Interviewer: The target is small ribosomal subunit protein bS6, from Bacillota.

Target sequence: MNKYETMFILKPELEEEAYDTLVERFKGILEGEGAEVTNVNRMGRRKLAYEVKKKFNEGYYVLFNYTGESRATDELERNFRISDDVIRYLFVKEEE

Starting minibinder sequence: SMSVEEILEEFEKEYKGADKLESINDAIVALQTMRLLVKMMKNLVREAGKVGKEEREKLEEAIKALEEAIERVERRMQ

Structure prediction before any mutation:
């Protein structure tokens, strides 16, 4: 049982309903692996200080805090990698 | 998992952007991102045998730089 944080960044041009759907989908992935999501913070759009390929100079930031086994984090990371809507992500494992 | 090089790239992006925040929301999000990066780098430094001396020194410098940037941003928001 470990404590995790993840921050993931979604494409800025999506509609609010799409953000809701994606957030619930990723939350559901963690819960499907037995994790408990303790906080969801939809931080909203932020301009990126660094231009990346002219395609993205803004992103929609979401933070999850959750507890669970490493397999939940592994599964979420796999889903981030294959999602066209996730442009960046970070994972932090807290020490017990 | 992210490599040391990947984490240092993320550090550079956040560090360069810390003095260019255009809104209160950008500042709030940047602070959370920087805090997360500091935790990630500290975790790598704590893992014995995972990073060499040069990598450790770079991570320790980046940690210090981000912690100072966090303080600067927090002060501006007050």
């Amino acid at each position: 049982m470990n404590k995790y944080e993840t921050m993931f960044i979604l494409k800025p041009e999506l509609e609010e309903e799409a953000y809701d759907t994606l957030v619930e989908r990723f939350k559901g992935i963690l819960e499907g692996e037995g994790a408990e999501v303790t906080n969801v913070n939809r931080m909203g759009r932020r301009k990126l200080a660094y231009e990346v390929k002219k395609k993205f100079n803004e992103g929609y930031y979401v933070l999850f805090n959750y507890t669970g086994e490493s397999r939940a984090t592994d599964e979420l990371e796999r889903n981030f990698r294959i999602s066209d809507d996730v442009i960046r992500y970070l994972f932090v494992k807290e020490e017990e | 998992s992210m490599s040391v090089e990947e984490i240092l790239e993320e550090f550079e992006k956040e560090y360069k952007g810390a003095d260019k925040l255009e809104s209160i929301n950008d500042a709030i999000v940047a602070l959370q991102t920087m805090r997360l990066l500091v935790k990630m780098m500290k975790n790598l430094v704590r893992e014995a045998g995972k990073v060499g001396k040069e990598e450790r020194e770079k991570l320790e410098e980046a940690i210090k730089a981000l912690e100072e940037a966090i303080e600067r941003v927090e002060r501006r928001m007050q």

Designer: All the structures and effects on binding described here are computed predictions, not laboratory measurements.

Interviewer: What happens with Val4 to Phe and Asn25 to Lys together in the binder?

Designer: The design ranks lower than the starting sequence, which remains the parent sequence. Val4 has no steady target contact, while Asn25, on helix 2, hydrogen bonds to the backbone of target Arg45. Losing that bond could matter, but the mutant cannot be placed reliably on the target, so the cause stays open.

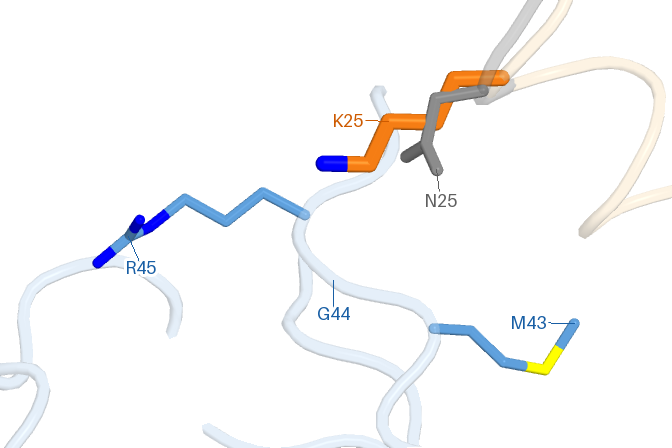
Asn25 to Lys near target Met43, Gly44 and Arg45, with the old side chain gray, the new one orange and target residues blue. In every panel, a dashed line is a polar contact in that particular model; a bond that most other predictions lack is treated as absent in the text.

Interviewer: What about Glu14 to Phe, on helix 1?

Designer: That is a large predicted loss, so Glu14 stays. Its carboxylate forms a salt bridge with target Arg46, which an uncharged aromatic ring cannot reproduce. This is a plausible cause, although the mutant has no dependable modelled position.

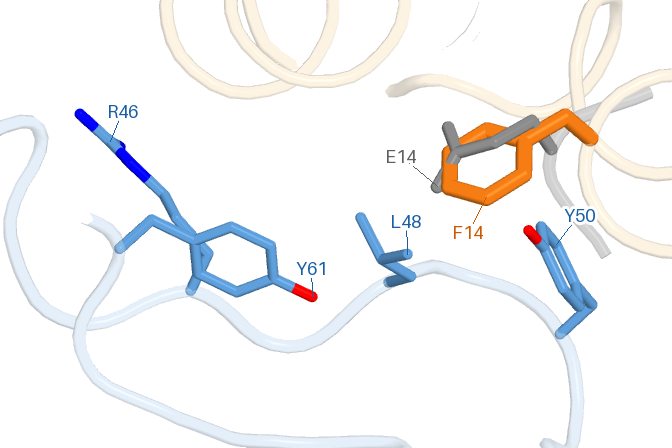
Glu14 to Phe beside target Arg46, Leu48, Tyr50 and Tyr61.

Interviewer: And Thr33 to Val, on helix 2?

Designer: It is predicted to improve binding and joins the parent sequence. Threonine rests against target Met7, whereas valine meets target Tyr61. The side chains are similar in shape, but valine has a methyl in place of the hydroxyl, suggesting that this patch prefers a nonpolar surface.

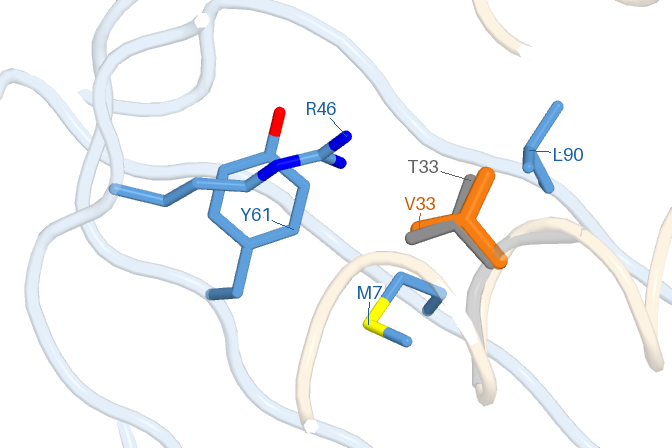
Thr33 to Val among target Met7, Arg46, Tyr61 and Leu90.

Interviewer: How does Val33 to Glu fare?

Designer: It ranks far lower, and valine is kept. Where valine sits against target Tyr61, glutamate leaves no trustworthy arrangement of the complex. Target arginines lie nearby, but they probably cannot repay the cost of stripping water from a charge in this hydrophobic spot.

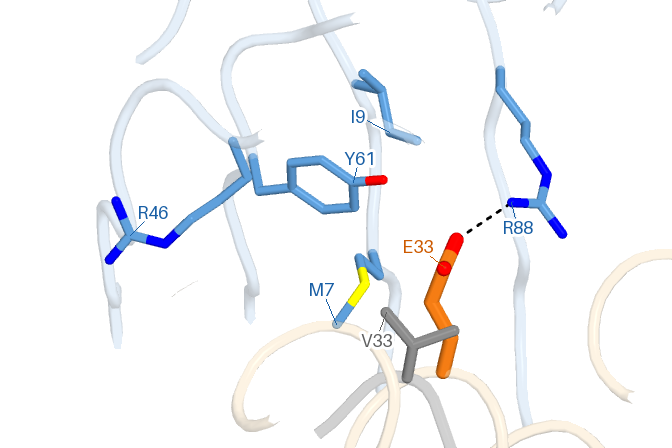
Val33 to Glu with target Met7, Ile9, Arg46, Tyr61 and Arg88.

Interviewer: Suppose the binder takes both Glu14 to Gln and Arg46 to Lys?

Designer: The pair is expected to hurt badly and is dropped. In the parent sequence, Glu14 pairs with target Arg46, while the binder's own Arg46 only grazes target Glu95. Glutamine keeps glutamate's length but loses its charge, making it the likelier culprit. Still, the mutations come together, and the mutant's placement is uncertain.

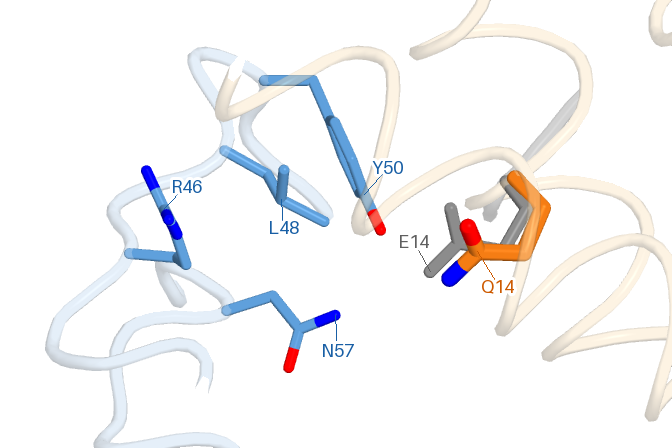
Glu14 to Gln near target Arg46, Leu48, Tyr50 and Asn57.

Interviewer: What comes of Lys13 to Leu with Asp26 to Ser?

Designer: A predicted gain, and both enter the parent sequence. On helix 1, Lys13 touches target Tyr50 but brings its positive charge close to target Arg88. Leucine removes that charge, nestles against target Leu48, Tyr50 and Val52, and makes a backbone hydrogen bond to Tyr50. On helix 2, Asp26 leans on target Arg46, while serine only brushes Arg46 and Lys47. The contacts point toward leucine, but this design alone cannot assign credit.

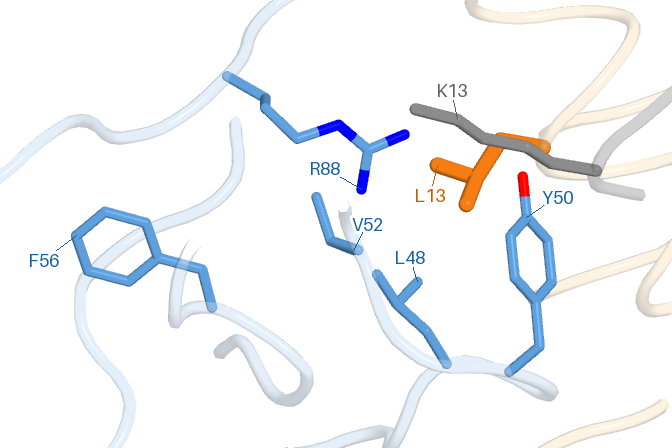
Lys13 to Leu with target Leu48, Tyr50, Val52, Phe56 and Arg88.

Interviewer: What does Leu37 to Arg do on helix 2?

Designer: It is predicted to destabilize the complex, so leucine stays. Nonpolar contact with target Leu90 gives way to a positive charge near target Arg88, which likely repels it. Binder Asn25 gains contacts with target Arg46, and binder Leu36 with target Leu90. However, the binder's Glu14 loses its salt bridge, and its Met2 and Leu13 part from target Leu90 and Leu48, respectively.

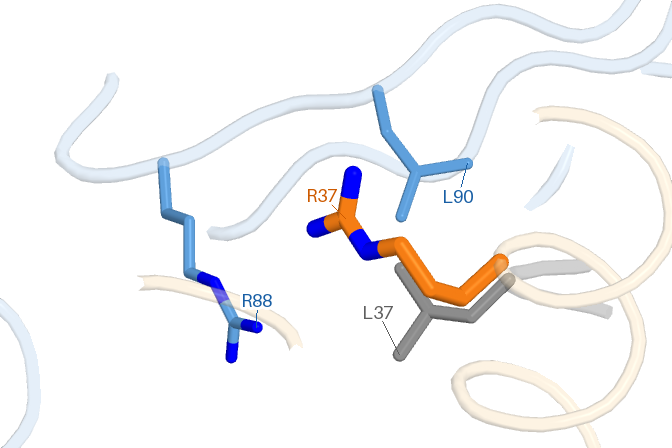
Leu37 to Arg beside target Arg88 and Leu90.

Interviewer: And Met2 to Arg, in the binder's opening loop?

Designer: This design ranks lower and is set aside. Methionine lies against target Leu90, while arginine instead meets target Tyr89 and hydrogen bonds to its backbone. Binder Ser1 also loses its backbone hydrogen bond to target Glu77, and binder Leu13 its contact with target Leu48. The new interactions apparently do not make up for the old.

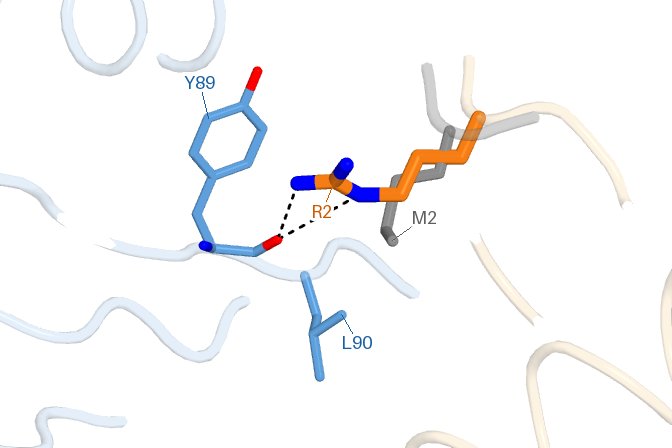
Met2 to Arg beside target Tyr89 and Leu90.

Interviewer: How about Ala18 to Val, in the loop after helix 1?

Designer: It ranks higher and is carried forward. Neither residue makes steady contact with the target, so the contacts do not explain the result. A branched side chain might restrict the loop's movement, but that is conjecture.

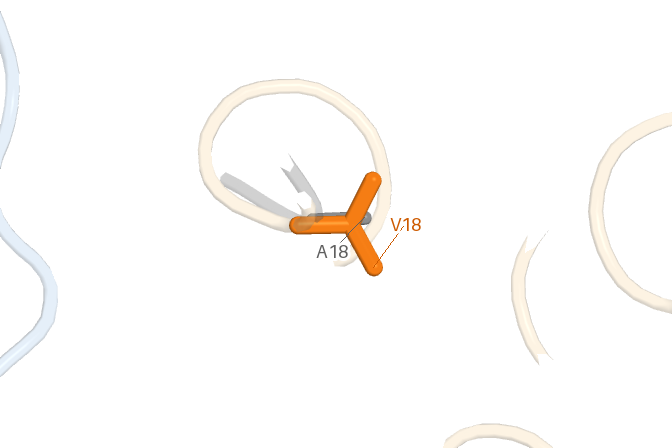
Ala18 to Val, with no target residue close enough to be drawn.

Interviewer: What if position 13 reverts, Leu13 to Lys?

Designer: That is predicted to impair binding severely, and leucine is retained. Lysine keeps contact with target Tyr50 but gives up Leu48 and again puts a like charge near target Arg88. Binder Glu10 also loses contact with target Leu90. This single mutation isolates the value of leucine here, probably a mix of nonpolar fit and avoided repulsion.

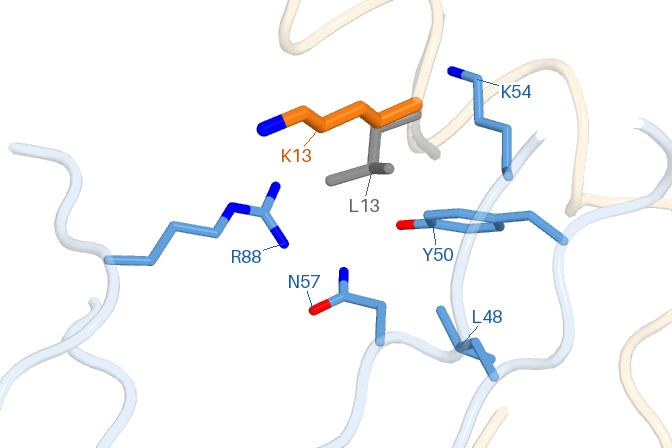
Leu13 to Lys with target Leu48, Tyr50, Lys54, Asn57 and Arg88.

Interviewer: Where does Glu10 to Gly, on helix 1, come out?

Designer: As a predicted loss, so Glu10 remains. Glutamate forms a salt bridge with target Arg88 and lies against target Leu90. Glycine has no side chain for either job and scarcely reaches Arg88. Its flexibility may also weaken the helix.

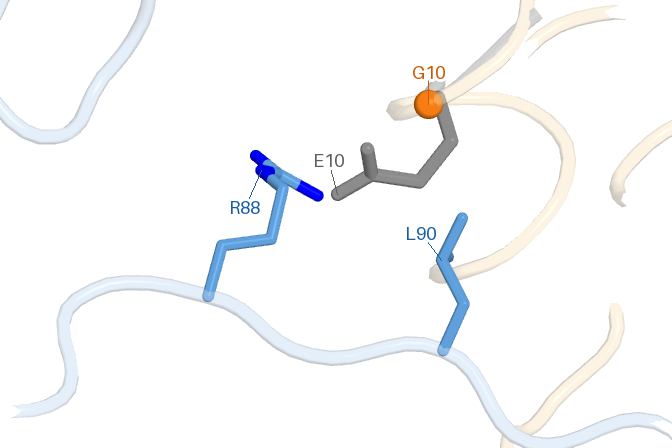
Glu10 to Gly near target Arg88 and Leu90.

Interviewer: And Glu10 to Ser combined with Val33 to Glu?

Designer: The design ranks far lower, and neither mutation is kept. It replaces the side chains that meet target Arg88, Leu90 and Tyr61, and no reliable complex emerges. Glu33 alone already gives a large predicted loss in an earlier parent sequence, so it may suffice here. Serine's share is unknown.

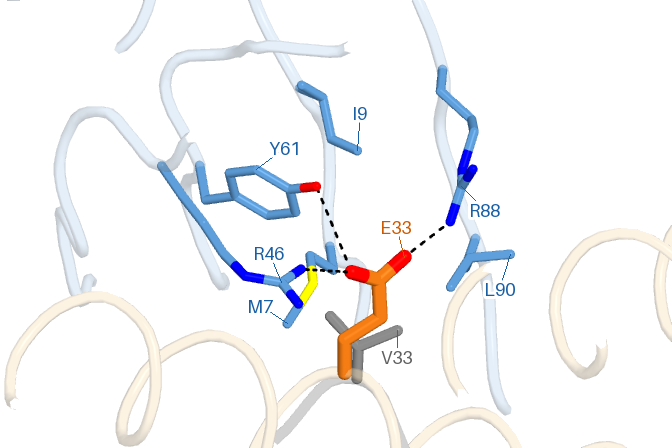
Val33 to Glu among target Met7, Ile9, Arg46, Tyr61, Arg88 and Leu90.

Interviewer: What is the effect of Val29 to Met, on helix 2?

Designer: It is expected to hurt, leaving the parent sequence unchanged. Valine fits against target Met43, Arg46 and Tyr61, while methionine misses Tyr61. Binder Leu36 picks up target Leu90, but binder Asn25 loses its hydrogen bond to target Arg45, and binder Gln32 leaves target Met7 and Leu63. The longer side chain seems to alter how the helix sits.

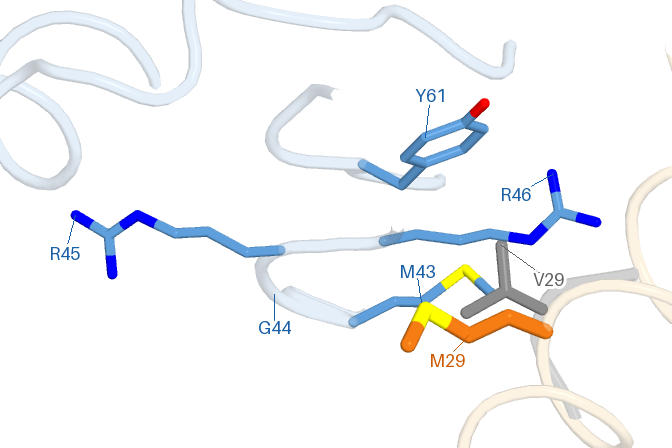
Val29 to Met with target Met43, Gly44, Arg45, Arg46 and Tyr61.

Interviewer: Further along that helix, what about Leu36 to Tyr?

Designer: It is predicted to destabilize the complex greatly and is discarded. Leucine tucks among target Glu5, Met7 and Val92. Tyrosine's rigid ring and hydroxyl may not fit that space, though the mutant's position is too uncertain to identify a clash.

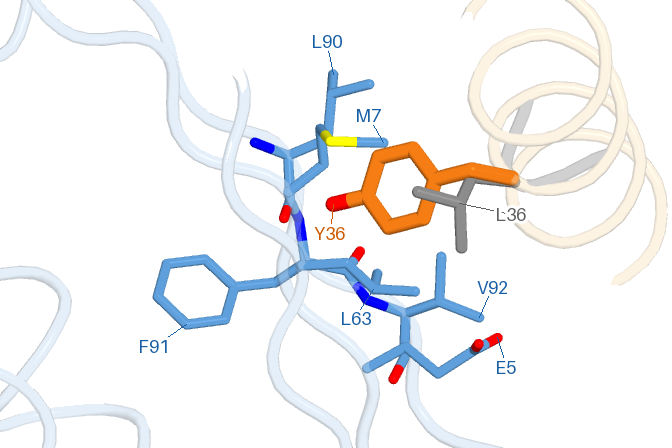
Leu36 to Tyr laid onto the earlier design's pose, with target Glu5, Met7, Leu63, Leu90, Phe91 and Val92.

Interviewer: How does Val29 to Ala compare with the parent sequence?

Designer: It ranks far lower, so valine stays. Alanine still touches target Met43 and Arg46 but not Tyr61. Although binder Val33 gains target Met7, binder Asn25 and Gln32 lose the same contacts as with methionine. Since both a smaller and a longer residue disturb these neighbours, valine's compact, branched shape appears to matter.

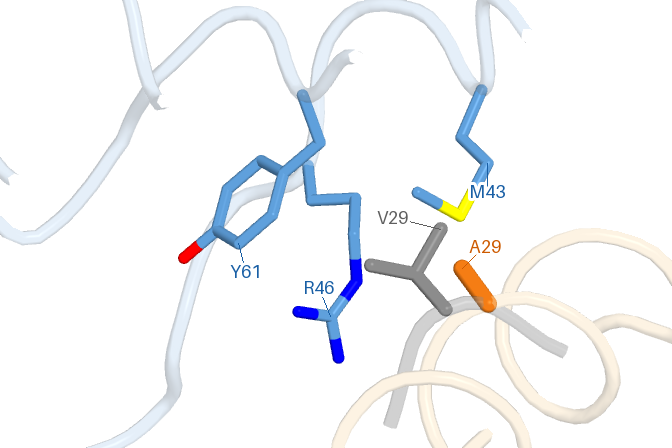
Val29 to Ala beside target Met43, Arg46 and Tyr61.

Interviewer: And Glu14 to Asp?

Designer: The predicted loss is large, and glutamate is kept. The salt bridge with target Arg46 disappears, and aspartate finds no steady partner. Binder Val33 gains target Met7, but binder Leu13 loses target Leu48 and binder Asn25 its bond to target Arg45. Aspartate has the same charge on a chain one carbon shorter, so this position evidently depends on reach.

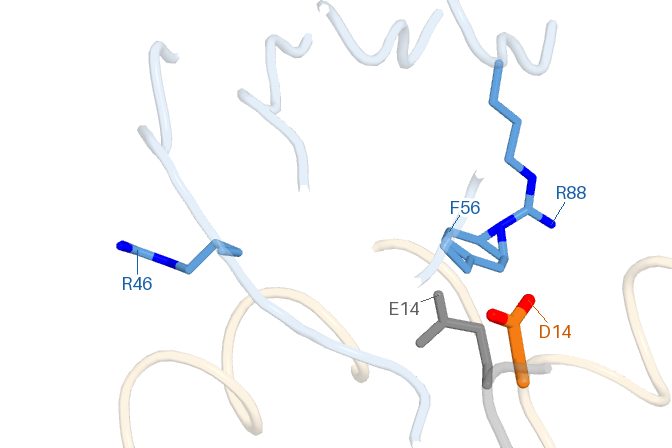
Glu14 to Asp with target Arg46, Phe56 and Arg88.

Interviewer: What happens with Ser26 to Asp?

Designer: It is predicted to stabilize the complex and enters the parent sequence. Serine hardly meets target Arg46, whereas aspartate rests against it and hydrogen bonds to the backbone of target Lys47. A carboxylate plausibly suits this basic stretch. Binder Leu13 loses target Leu48, so that particular contact seems dispensable. The result also suggests that leucine drove the earlier paired gain despite the serine.

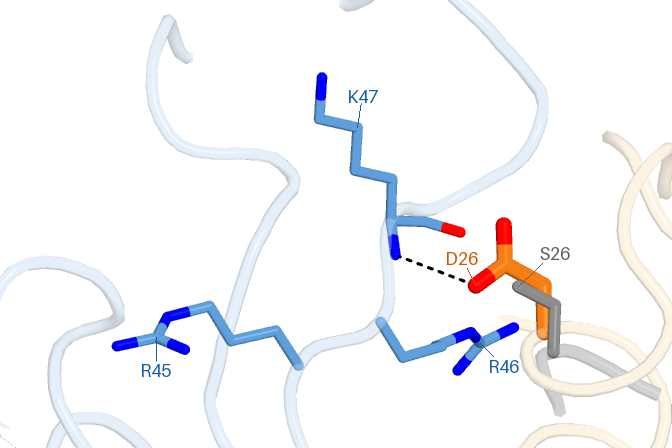
Ser26 to Asp near target Arg45, Arg46 and Lys47.

Interviewer: Which design ranks highest overall?

Designer: This one, which carries Lys13 to Leu, Ala18 to Val and Thr33 to Val, with the original Asp26 restored. It ranks far higher than the start, and its interface is predicted with confidence.

Final sequence: SMSVEEILEEFELEYKGVDKLESINDAIVALQVMRLLVKMMKNLVREAGKVGKEEREKLEEAIKALEEAIERVERRMQ

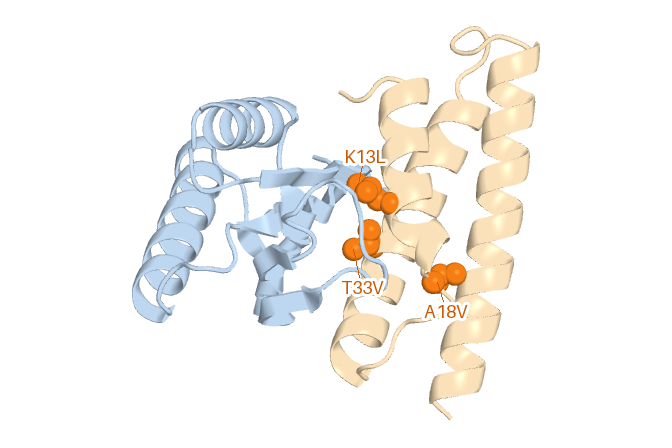
The whole final complex, with the target pale blue, the binder pale orange and side chains that differ from the start as orange spheres.

Interviewer: So what does this target want from a binder?

Designer: The predictions favor closely fitted nonpolar residues flanked by acidic ones. On binder helix 2, that means valines at 29 and 33 against target Tyr61, Leu36 against target Met7 and Val92, and Leu37 joining binder Met2 on target Leu90. On helix 1, they favor Leu13 by target Tyr50, with Glu10 and Glu14 reaching target Arg88 and Arg46. Binder Asn25 and Asp26 supply hydrogen bonds to the target's backbone, and Val18 is favored for reasons the contacts leave open.

Binder Gln32, Lys39, Met40 and Asn43 also line the modelled interface, with Lys39 bridging to target Glu5 and Glu94, but no mutation probes them. The predictions argue against positive charge at binder positions 2, 13 and 37, negative charge at 33, a smaller or longer residue at 29, a bulky ring at 36, and any mutation that costs Glu10 or Glu14 its charge or reach.